The surface this binder covered was helical, with a patch of greasy side chains set among charged ones, many of them arginines. It belonged to subunit D of the V-type ATP synthase from an uncultured spirochete, and the binder was an antibody Fv, made of heavy chain (HC) and light chain (LC) variable domains. Every structure and binding outcome here came from computation, not measurement.

Target sequence: MAEPFPPPTKTNLIKEKRSLQLALQGYDLLEKKREILVIELMNRMDALELLEQEIAKMTEKAYATLRQMLLSVGRERALSISSLPVRDITLTASHVNVSGMTLPTLDVHASAPVLHYSFMNSFAVCDETVIEFTELLQKLSTAAGMRSIVWRLAREVRKTQRRVNALDKMVIPRSREIVKFIDASLDERERESLFAVKMLKQRLSEQDQT

Starting design: VH: QVQLQESGAEVMKPGASVKISCKATGYTFTDFYMEWVKQRPGHGLEWIGEIYPEEGQAYYNEKFKGKATFTADTSSNTAYMQLSSLTSEDSAVYYCARGTLGFAYWGQGTTLTVSS VL: DIELTQSPATLSVTPGDSVSLSCRASQSINKYLHWYQQKSHESPRLLIKYASKLESGIPSRFSGSGSGTDFTLSINSVETEDFGMYFCQQTDSSPYTFGGGTKLEIK

Predicted structure:
């Protein structure tokens, strides 16, 4: 059984029609919001996928370069070089607007590594290794920021979807039923009133003929 | 590489309970909804529900309320579906999938056989 | 619950033919419809999302169209690896639902 309908009065009809109009406006707004969020989500997911593919390629190259370095300078010398890190890593927090949401992002900046440079080829491979892993770190940070944006968009899409569905399946149909009920009840009362007036006029007419 | 690895096939007796696992690798487990889907010959694919691992919030298809229970362990990046009071109608292949727009990644499937 | 009706149930074709698979929803689902391929003993594979967006890694011979209640998956020049089951799915509202499937097989 549905919940009881409000009394069928003109005041309640006006109230319920107003409520229905507000619900319809809310549905339209939320549906448009969901569409915008879905399009933005798709664009961000595509961008993230491309970045992750790039990271995979950079990872393969970086480890290939590392293996070349180990072959050129030996494990002990490579470990000695790795023990001399002089690197400034700076994290910069900033914000971006996505479909009206302000979302935090994180940028990673690393200074050029400070190593004792040599004119030998084995040291050029060491520089190459450091540069490639530094670039990989920057791309990983960018990917982390993109993942956060995708996550928040996906969550907002589902939240908006649930609100749209509640209006469409529950609130709006119920409101339409109430309006229809009140309209029909008021029409019936009007017909009864007109019949009663007609009957009274007929009786008064008969009385006057005496 | 995004991968969803499900637990192995199960043979169970009616009335028992089973817990199917889905281990996620290659992405941040807590960032995405995990979906569960049932497939039986002649009945096609049925969505069971979803869980958001960070909050543990689960949403169920009404047909499976009381039958399925979802949990997630964020320390092991594993989602779980428990099926209770098993009947022969629960014999099916069960998939986990990652849900965003469309289910882009699927587990390999877990075959559940419920027989006397 | 939103019912998705797929037709035909089976479609027999020769490699090289172009085909269209239909999915009809019992009510408007806007563009929140997705297409999957499933081969024997394999998990479903997402082909098309949001009615018409081709999933990454899917050949361009696949395309999707439609909005509202009527949706179509098209395959231009079917290849031998394309034979199998095709499912549509709506995610407009909970519970999410799948169509009954169309089997694409060799004539």
């Amino acid at each position: 059984m549905a919940e009881p309908f409000p009394p069928p009065t003109k005041t309640n009809l006006i109230k319920e029609k107003r409520s229905l109009q507000l619900a319809l406006q809310g549905y339209d707004l939320l549906e448009k919001k969901r569409e915008i969020l879905v399009i933005e989500l798709m664009n961000r997911m595509d961008a993230l996928e491309l970045l992750e593919q790039e990271i995979a390629k950079m990872t393969e190259k970086a480890y290939a370069t590392l293996r070349q370095m180990l072959l050129s300078v030996g494990r002990e010398r490579a470990l000695s070089i790795s023990s001399l890190p002089v690197r400034d890593i700076t994290l910069t927090a900033s914000h971006v607007n996505v479909s009206g949401m302000t979302l935090p992002t994180l940028d990673v900046h690393a200074s050029a590594p400070v190593l004792h440079y040599s004119f030998m080829n084995s040291f050029a491979v060491c520089d190459e290794t450091v540069i490639e892993f530094t670039e990989l770190l920057q791309k990983l940070s960018t990917a982390a920021g993109m993942r956060s944006i995708v996550w928040r968009l996906a969550r907002e899409v589902r939240k908006t979807q649930r609100r749209v569905n509640a209006l469409d399946k529950m609130v709006i149909p119920r409101s339409r039923e109430i309006v229809k009920f009140i309209d029909a009840s008021l029409d019936e009362r009007e017909r009864e009133s007109l019949f009663a007036v007609k009957m009274l006029k007929q009786r008064l007419s008969e009385q006057d003929q005496t | 590489q995004v991968q969803l690895q499900e637990s192995g096939a199960e043979v169970m007796k009616p009335g028992a309970s089973v817990k199917i696992s889905c281990k996620a690798t290659g992405y941040t487990f807590t960032d995405f909804y995990m979906e569960w889907v049932k497939q039986r010959p002649g009945h096609g694919l049925e969505w069971i529900g979803e869980i958001y691992p960070e909050e543990g919030q689960a949403y169920y298809n009404e047909k499976f309320k009381g039958k399925a229970t979802f949990t997630a362990d964020t320390s092991s990046n594993t989602a779980y579906m428990q099926l209770s009071s098993l009947t022969s109608e629960d014999s099916a292949v069960y998939y986990c999938a990652r849900g965003t727009l469309g289910f882009a990644y699927w587990g390999q499937g877990t075959t559940l056989t419920v027989s006397s | 619950d939103i019912e998705l009706t797929q037709s035909p149930a089976t479609l027999s074709v020769t490699p090289g033919d172009s085909v269209s698979l239909s999915c009809r929803a019992s009510q408007s689902i806007n563009k929140y419809l997705h297409w999957y391929q499933q081969k024997s003993h394999e998990s479903p594979r997402l082909l098309i999302k949001y009615a018409s967006k081709l999933e990454s890694g899917i050949p361009s011979r696949f395309s999707g169209s439609g909005s509202g209640t009527d949706f179509t998956l098209s395959i231009n020049s079917v290849e031998t690896e394309d034979f199998g089951m095709y499912f549509c799915q709506q995610t407009d509202s909970s519970p999410y639902t799948f169509g009954g499937g169309t089997k694409l097989e060799i004539k």

Binder residues carry an HC or LC label, numbered sequentially along each chain rather than by an antibody scheme. In the starting model, the HC loops lay mostly against target V150 through R162, while the LC reached across target E31 through E49 and over to Q161, N165 and K169. This design was the first lead, and each trial edited whichever design was the current lead.

The first trial made HC Y52P, in CDR-H2, and its predicted effect on binding was positive. The tyrosine had packed against target W151, and the proline did too. Nearby, HC Y33 picked up W151 and HC E50 settled against target R158, although HC D31 lost its packing on W151 and LC N30 its hydrogen bond to target E31. Proline is compact, stiffens a loop and sits well against aromatic rings, so it may have kept the tryptophan covered while making room for its neighbors. HC Y52P was carried forward into the current lead.

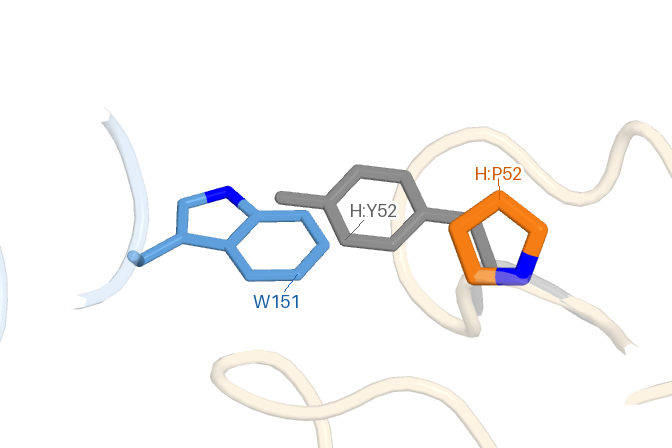
HC Y52P beside target W151, with the old side chain in gray, the new one in orange and target residues in blue. Dashes in these pictures mark polar contacts in a single prediction; a bond that most other predictions lack is treated as absent in the text.

Here's my read on LC D92T, in CDR-L3: probably a loss in affinity, going by the prediction. The aspartate had held target R34 through both a backbone hydrogen bond and a salt bridge, while sitting close to the like-charged target E31. Threonine removed that repulsion and kept the backbone bond, but gave up the salt bridge. HC E50 and HC P52 also lost contacts. I infer that pairing with R34 was worth more than the nearness of E31 cost.

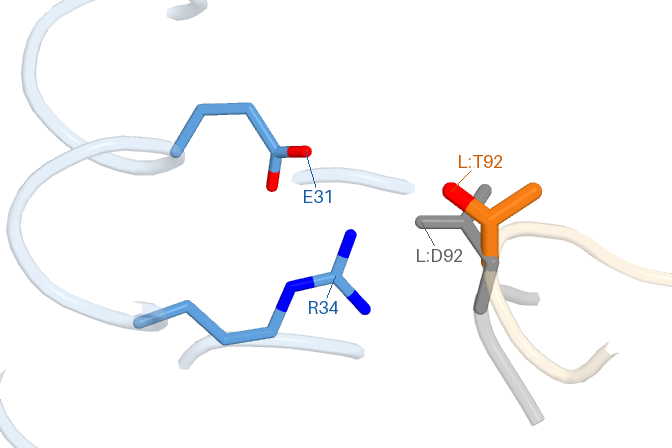
LC D92T with target E31 and R34.

Next came HC Y33V, in CDR-H1: predicted binding flat against the current lead. The tyrosine had spanned target W151 and R158, whereas valine reached only R158. HC P52 also let go of W151, but HC D31 and HC E54 moved onto it. Neighbors seemed able to cover for the missing ring, and the current lead stayed as it was.

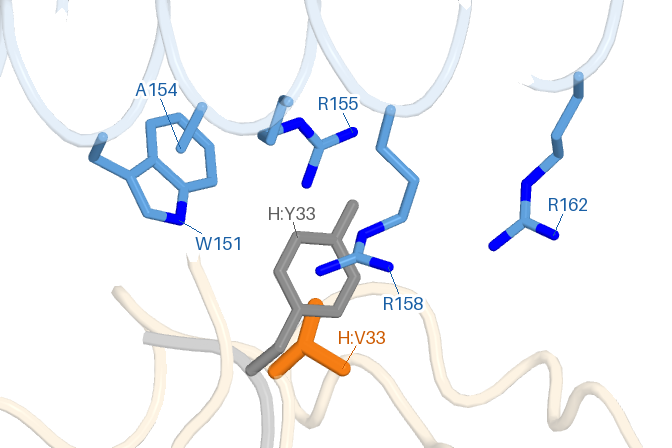
HC Y33V with target W151, A154, R155, R158 and R162.

The sequence containing HC D31V and HC E50Y was predicted to bind far more loosely, and no reliable pose emerged. HC D31, in CDR-H1, had only grazed target R147 and W151. HC E50, in CDR-H2, had packed on target R158 and formed salt bridges with R158 and R162. Trading that charge for a bulky neutral ring is the likelier culprit, but the edits were not tested apart.

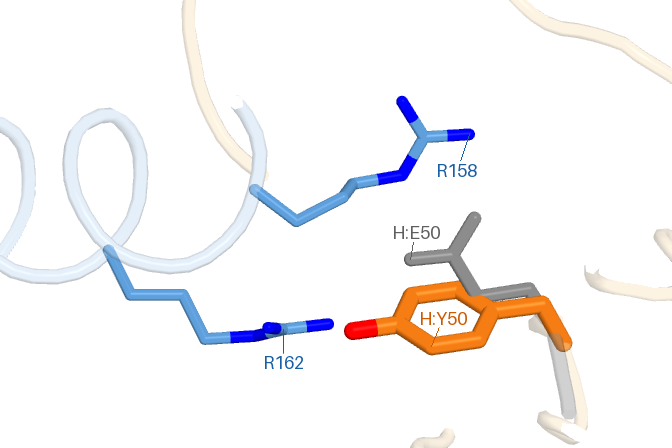
HC E50Y, laid onto the earlier design's pose, with target R158 and R162.

The pair HC Y59I and LC Y50F appeared strongly detrimental to predicted binding. In CDR-H2, HC Y59 had lain against target R162, and isoleucine found no stable contact. In CDR-L2, phenylalanine still packed on target V38 and M42, as LC Y50 had. HC E50 also lost its packing on target R158 and its salt bridge to R162. An aromatic face suits an arginine, so losing one may have unsettled that corner, though the missing LC hydroxyl could have mattered too.

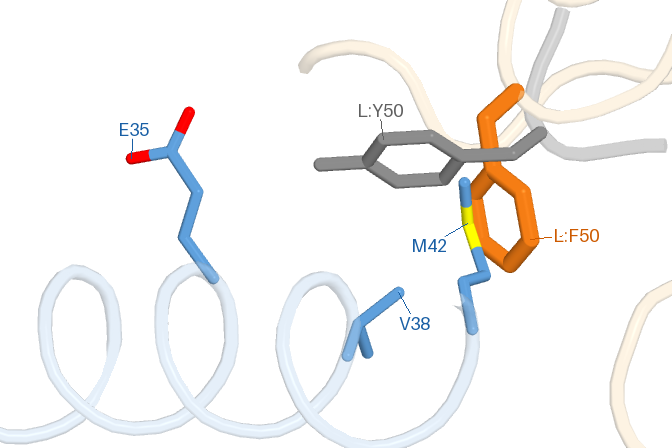
LC Y50F with target E35, V38 and M42.

For LC Y50R on its own, the computed effect was sharply negative. The tyrosine had covered target V38 and M42, and with arginine the binder could not be placed with confidence. Burying a charge against valine and methionine is costly, which probably made it a poor match for this greasy patch.

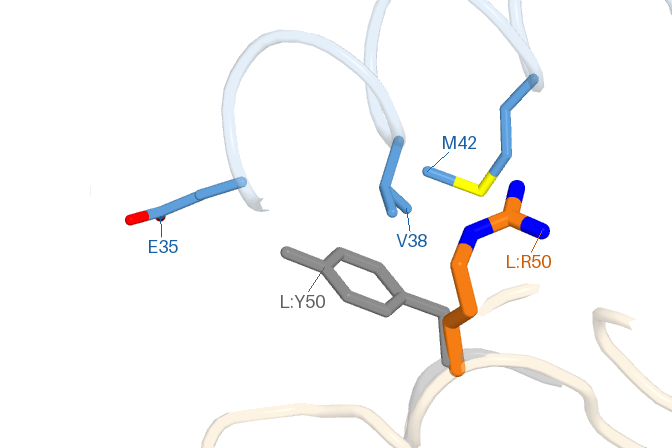
LC Y50R, laid onto the earlier design's pose, with target E35, V38 and M42.

My read on LC Y96D, in CDR-L3, was a probable drop in modelled affinity. The tyrosine had hydrogen-bonded to target R158 and Q161 and packed against Q161. Aspartate replaced all this with a salt bridge to R158. HC T100 lost its hold on target L41 and R158, and new contacts elsewhere, including a salt bridge from HC E54 to target R155, did not make up the difference. This spot seemed to need the ring's reach and bulk more than a complementary charge.

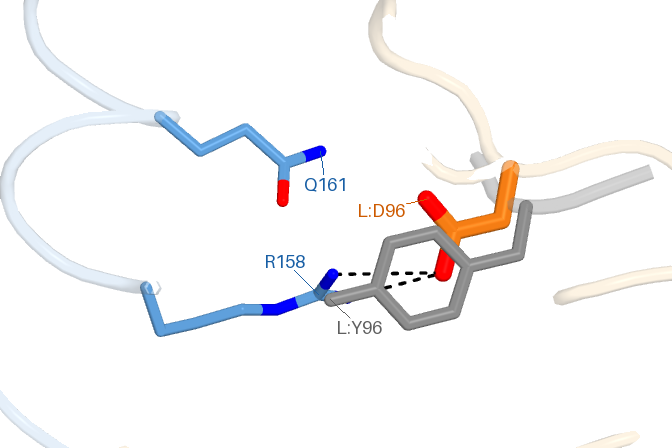
LC Y96D with target R158 and Q161.

HC E55I with LC S94K on the binder: predicted binding far down, with no trustworthy pose. HC E55, in CDR-H2, had formed a salt bridge with target R155, and LC S94, in CDR-L3, a backbone hydrogen bond with target K169. One edit removed an acid and the other added a base, both facing a positively charged stretch. Either or both could have done the damage.

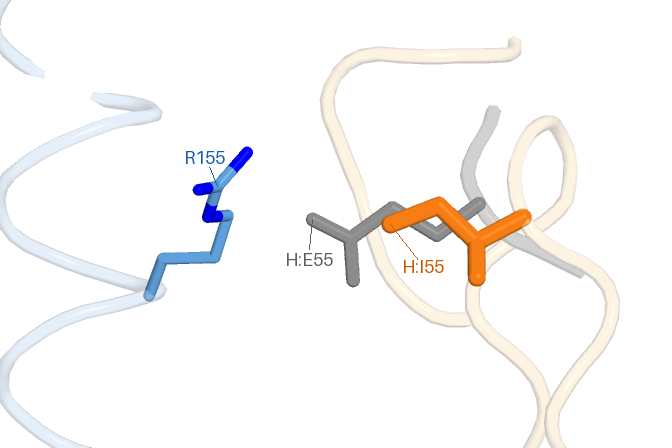
HC E55I, laid onto the earlier design's pose, with target R155.

The design carrying HC Y33N and LC Y50W was expected to bind more loosely. Asparagine kept the packing on target R158 but lost W151, much as valine had. Tryptophan covered target V38 and M42, like the tyrosine before it. Since shrinking HC Y33 had been tolerated once, the larger LC ring is a suspect, but asparagine is more polar than valine and the blame could not be assigned.

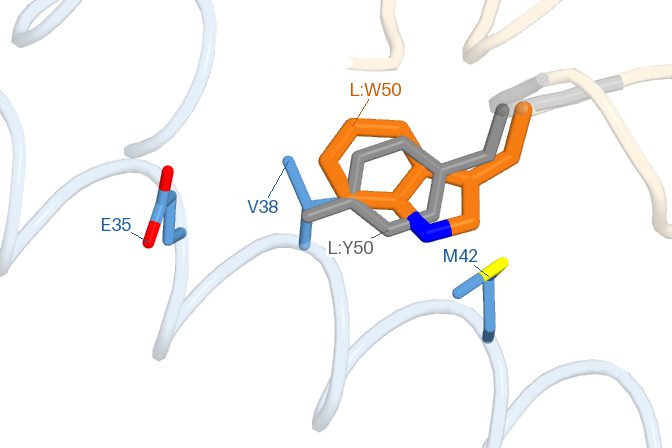
LC Y50W with target E35, V38 and M42.

Together, LC K49Y and LC S93Y looked highly detrimental in the prediction, which produced no dependable pose. LC K49, a framework residue, had just brushed target M45, and LC S93, in CDR-L3, lay lightly against target N165 and K169. Those faint contacts do not explain so large a loss. There may simply have been no room for a tyrosine at one or both sites.

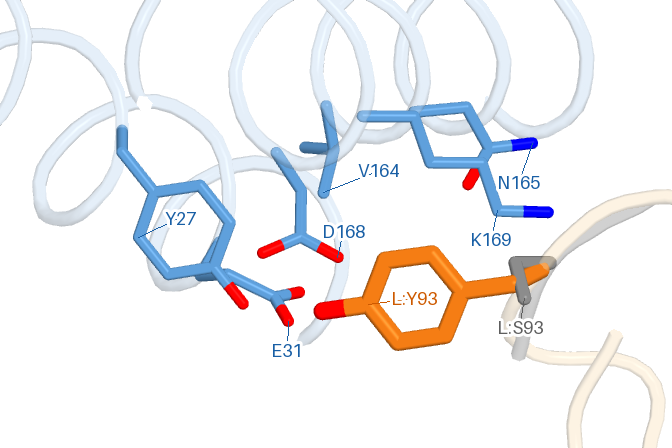
LC S93Y, laid onto the earlier design's pose, with target Y27, E31, V164, N165, D168 and K169.

The effect of LC Y32K, in CDR-L1, on predicted binding was strongly negative. The tyrosine had packed on target R34 and V38. Lysine gained a salt bridge with target E31 and still lay along R34, but it left V38 and brought its positive charge close to the arginine's. The new ion pair apparently could not pay for that repulsion and the lost hydrophobic cover.

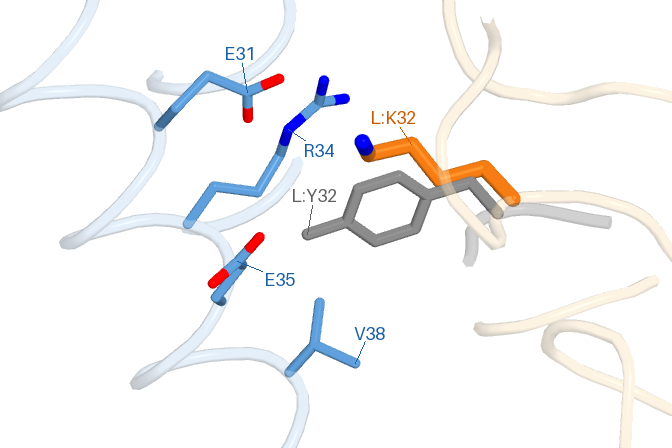
LC Y32K with target E31, R34, E35 and V38.

As for LC Y50L, the modelling pointed to a probable loss in affinity. Leucine packed on target V38 and M42 just as tyrosine had, and HC L101 even gained contact with target L41. The contacts alone do not explain the drop. Tyrosine's particular shape and polar tip may have fitted this spot in a way that greasiness alone could not.

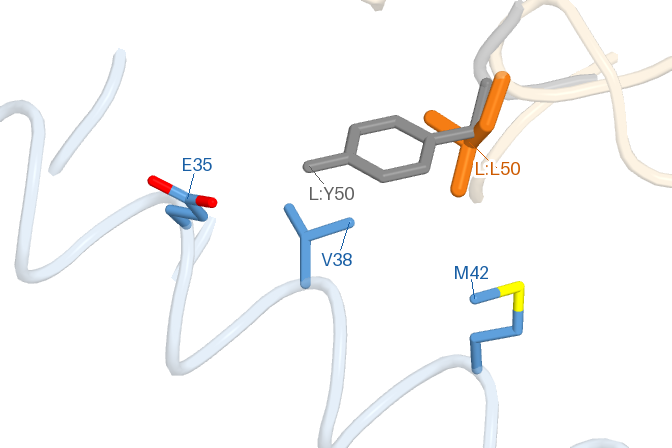
LC Y50L with target E35, V38 and M42.

With HC Y59R and HC L101R, computed binding went far down, and the model settled on no convincing pose. HC Y59 had rested on target R162, and HC L101, in CDR-H3, on target V38 and M42. The edits would have put one arginine beside a like charge and another on the greasy patch. Both look unfavorable, though neither was isolated.

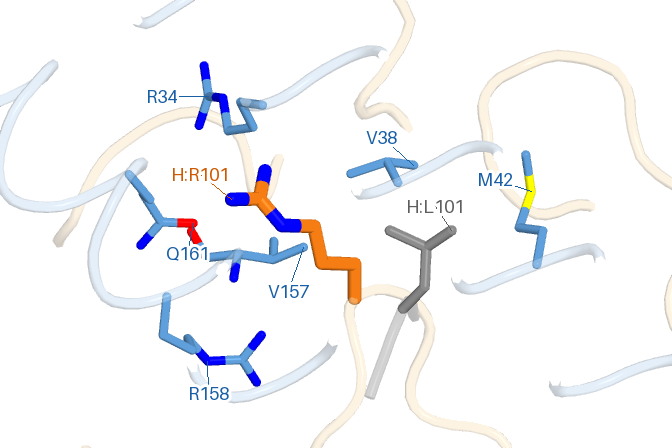
HC L101R, laid onto the earlier design's pose, with target R34, V38, M42, V157, R158 and Q161.

The sequence containing HC D31G and LC S94D was predicted to bind more tightly. Glycine, like the aspartate it replaced, hardly met target W151, but HC P53 now packed there and HC F32 on target V150. LC D94 exchanged the serine's backbone bond to target K169 for salt bridges with target R158 and R162. Meanwhile, HC E35 lost its salt bridge to R158, and HC T100 its contacts with R158 and target M45. The new acid is an appealing explanation, but the glycine may also have helped its loop settle, so the credit belongs to the pair. Both edits were carried forward.

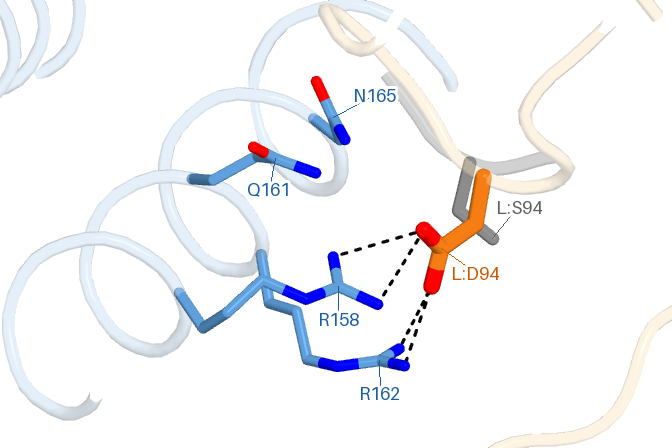
LC S94D with target R158, Q161, R162 and N165.

That made the best design overall the one with HC D31G, HC Y52P and LC S94D. It was predicted to bind better than the start, with moderate confidence in the modelled interface.

Final design: VH: QVQLQESGAEVMKPGASVKISCKATGYTFTGFYMEWVKQRPGHGLEWIGEIPPEEGQAYYNEKFKGKATFTADTSSNTAYMQLSSLTSEDSAVYYCARGTLGFAYWGQGTTLTVSS VL: DIELTQSPATLSVTPGDSVSLSCRASQSINKYLHWYQQKSHESPRLLIKYASKLESGIPSRFSGSGSGTDFTLSINSVETEDFGMYFCQQTDSDPYTFGGGTKLEIK

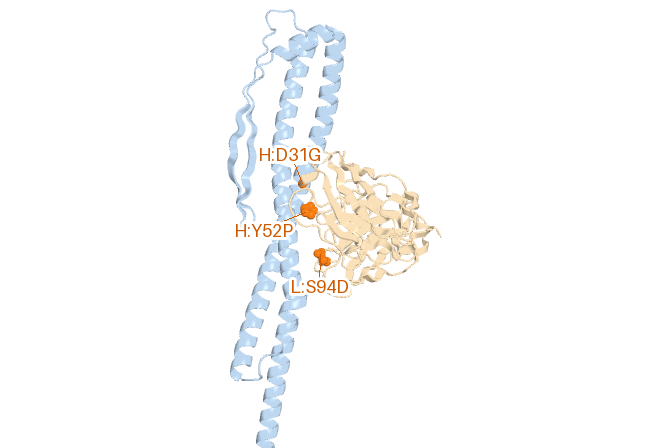
The whole final complex, with the target in pale blue, the binder in pale orange and side chains that differ from the start as orange spheres.

For this target, the predictions favored uncharged cover over V38 and M42, supplied by LC Y32, LC Y50 and HC L101, with tyrosine beating the alternatives tried alone at both LC positions. They favored acids facing the target's arginines: LC D92 at R34 and, on evidence from paired edits, HC E50 and LC D94 around R158 and R162. Rings belonged there as well, with LC Y96 preferred to an acid and HC Y59 possibly helping at R162. Beside target W151, a compact HC P52 was favored, and HC Y33 could shrink to valine. The things to avoid, by these predictions, were positive charges on the greasy patch or near the arginines, giving up a well-packed tyrosine for a salt bridge, and perhaps extra bulk at LC K49 or LC S93.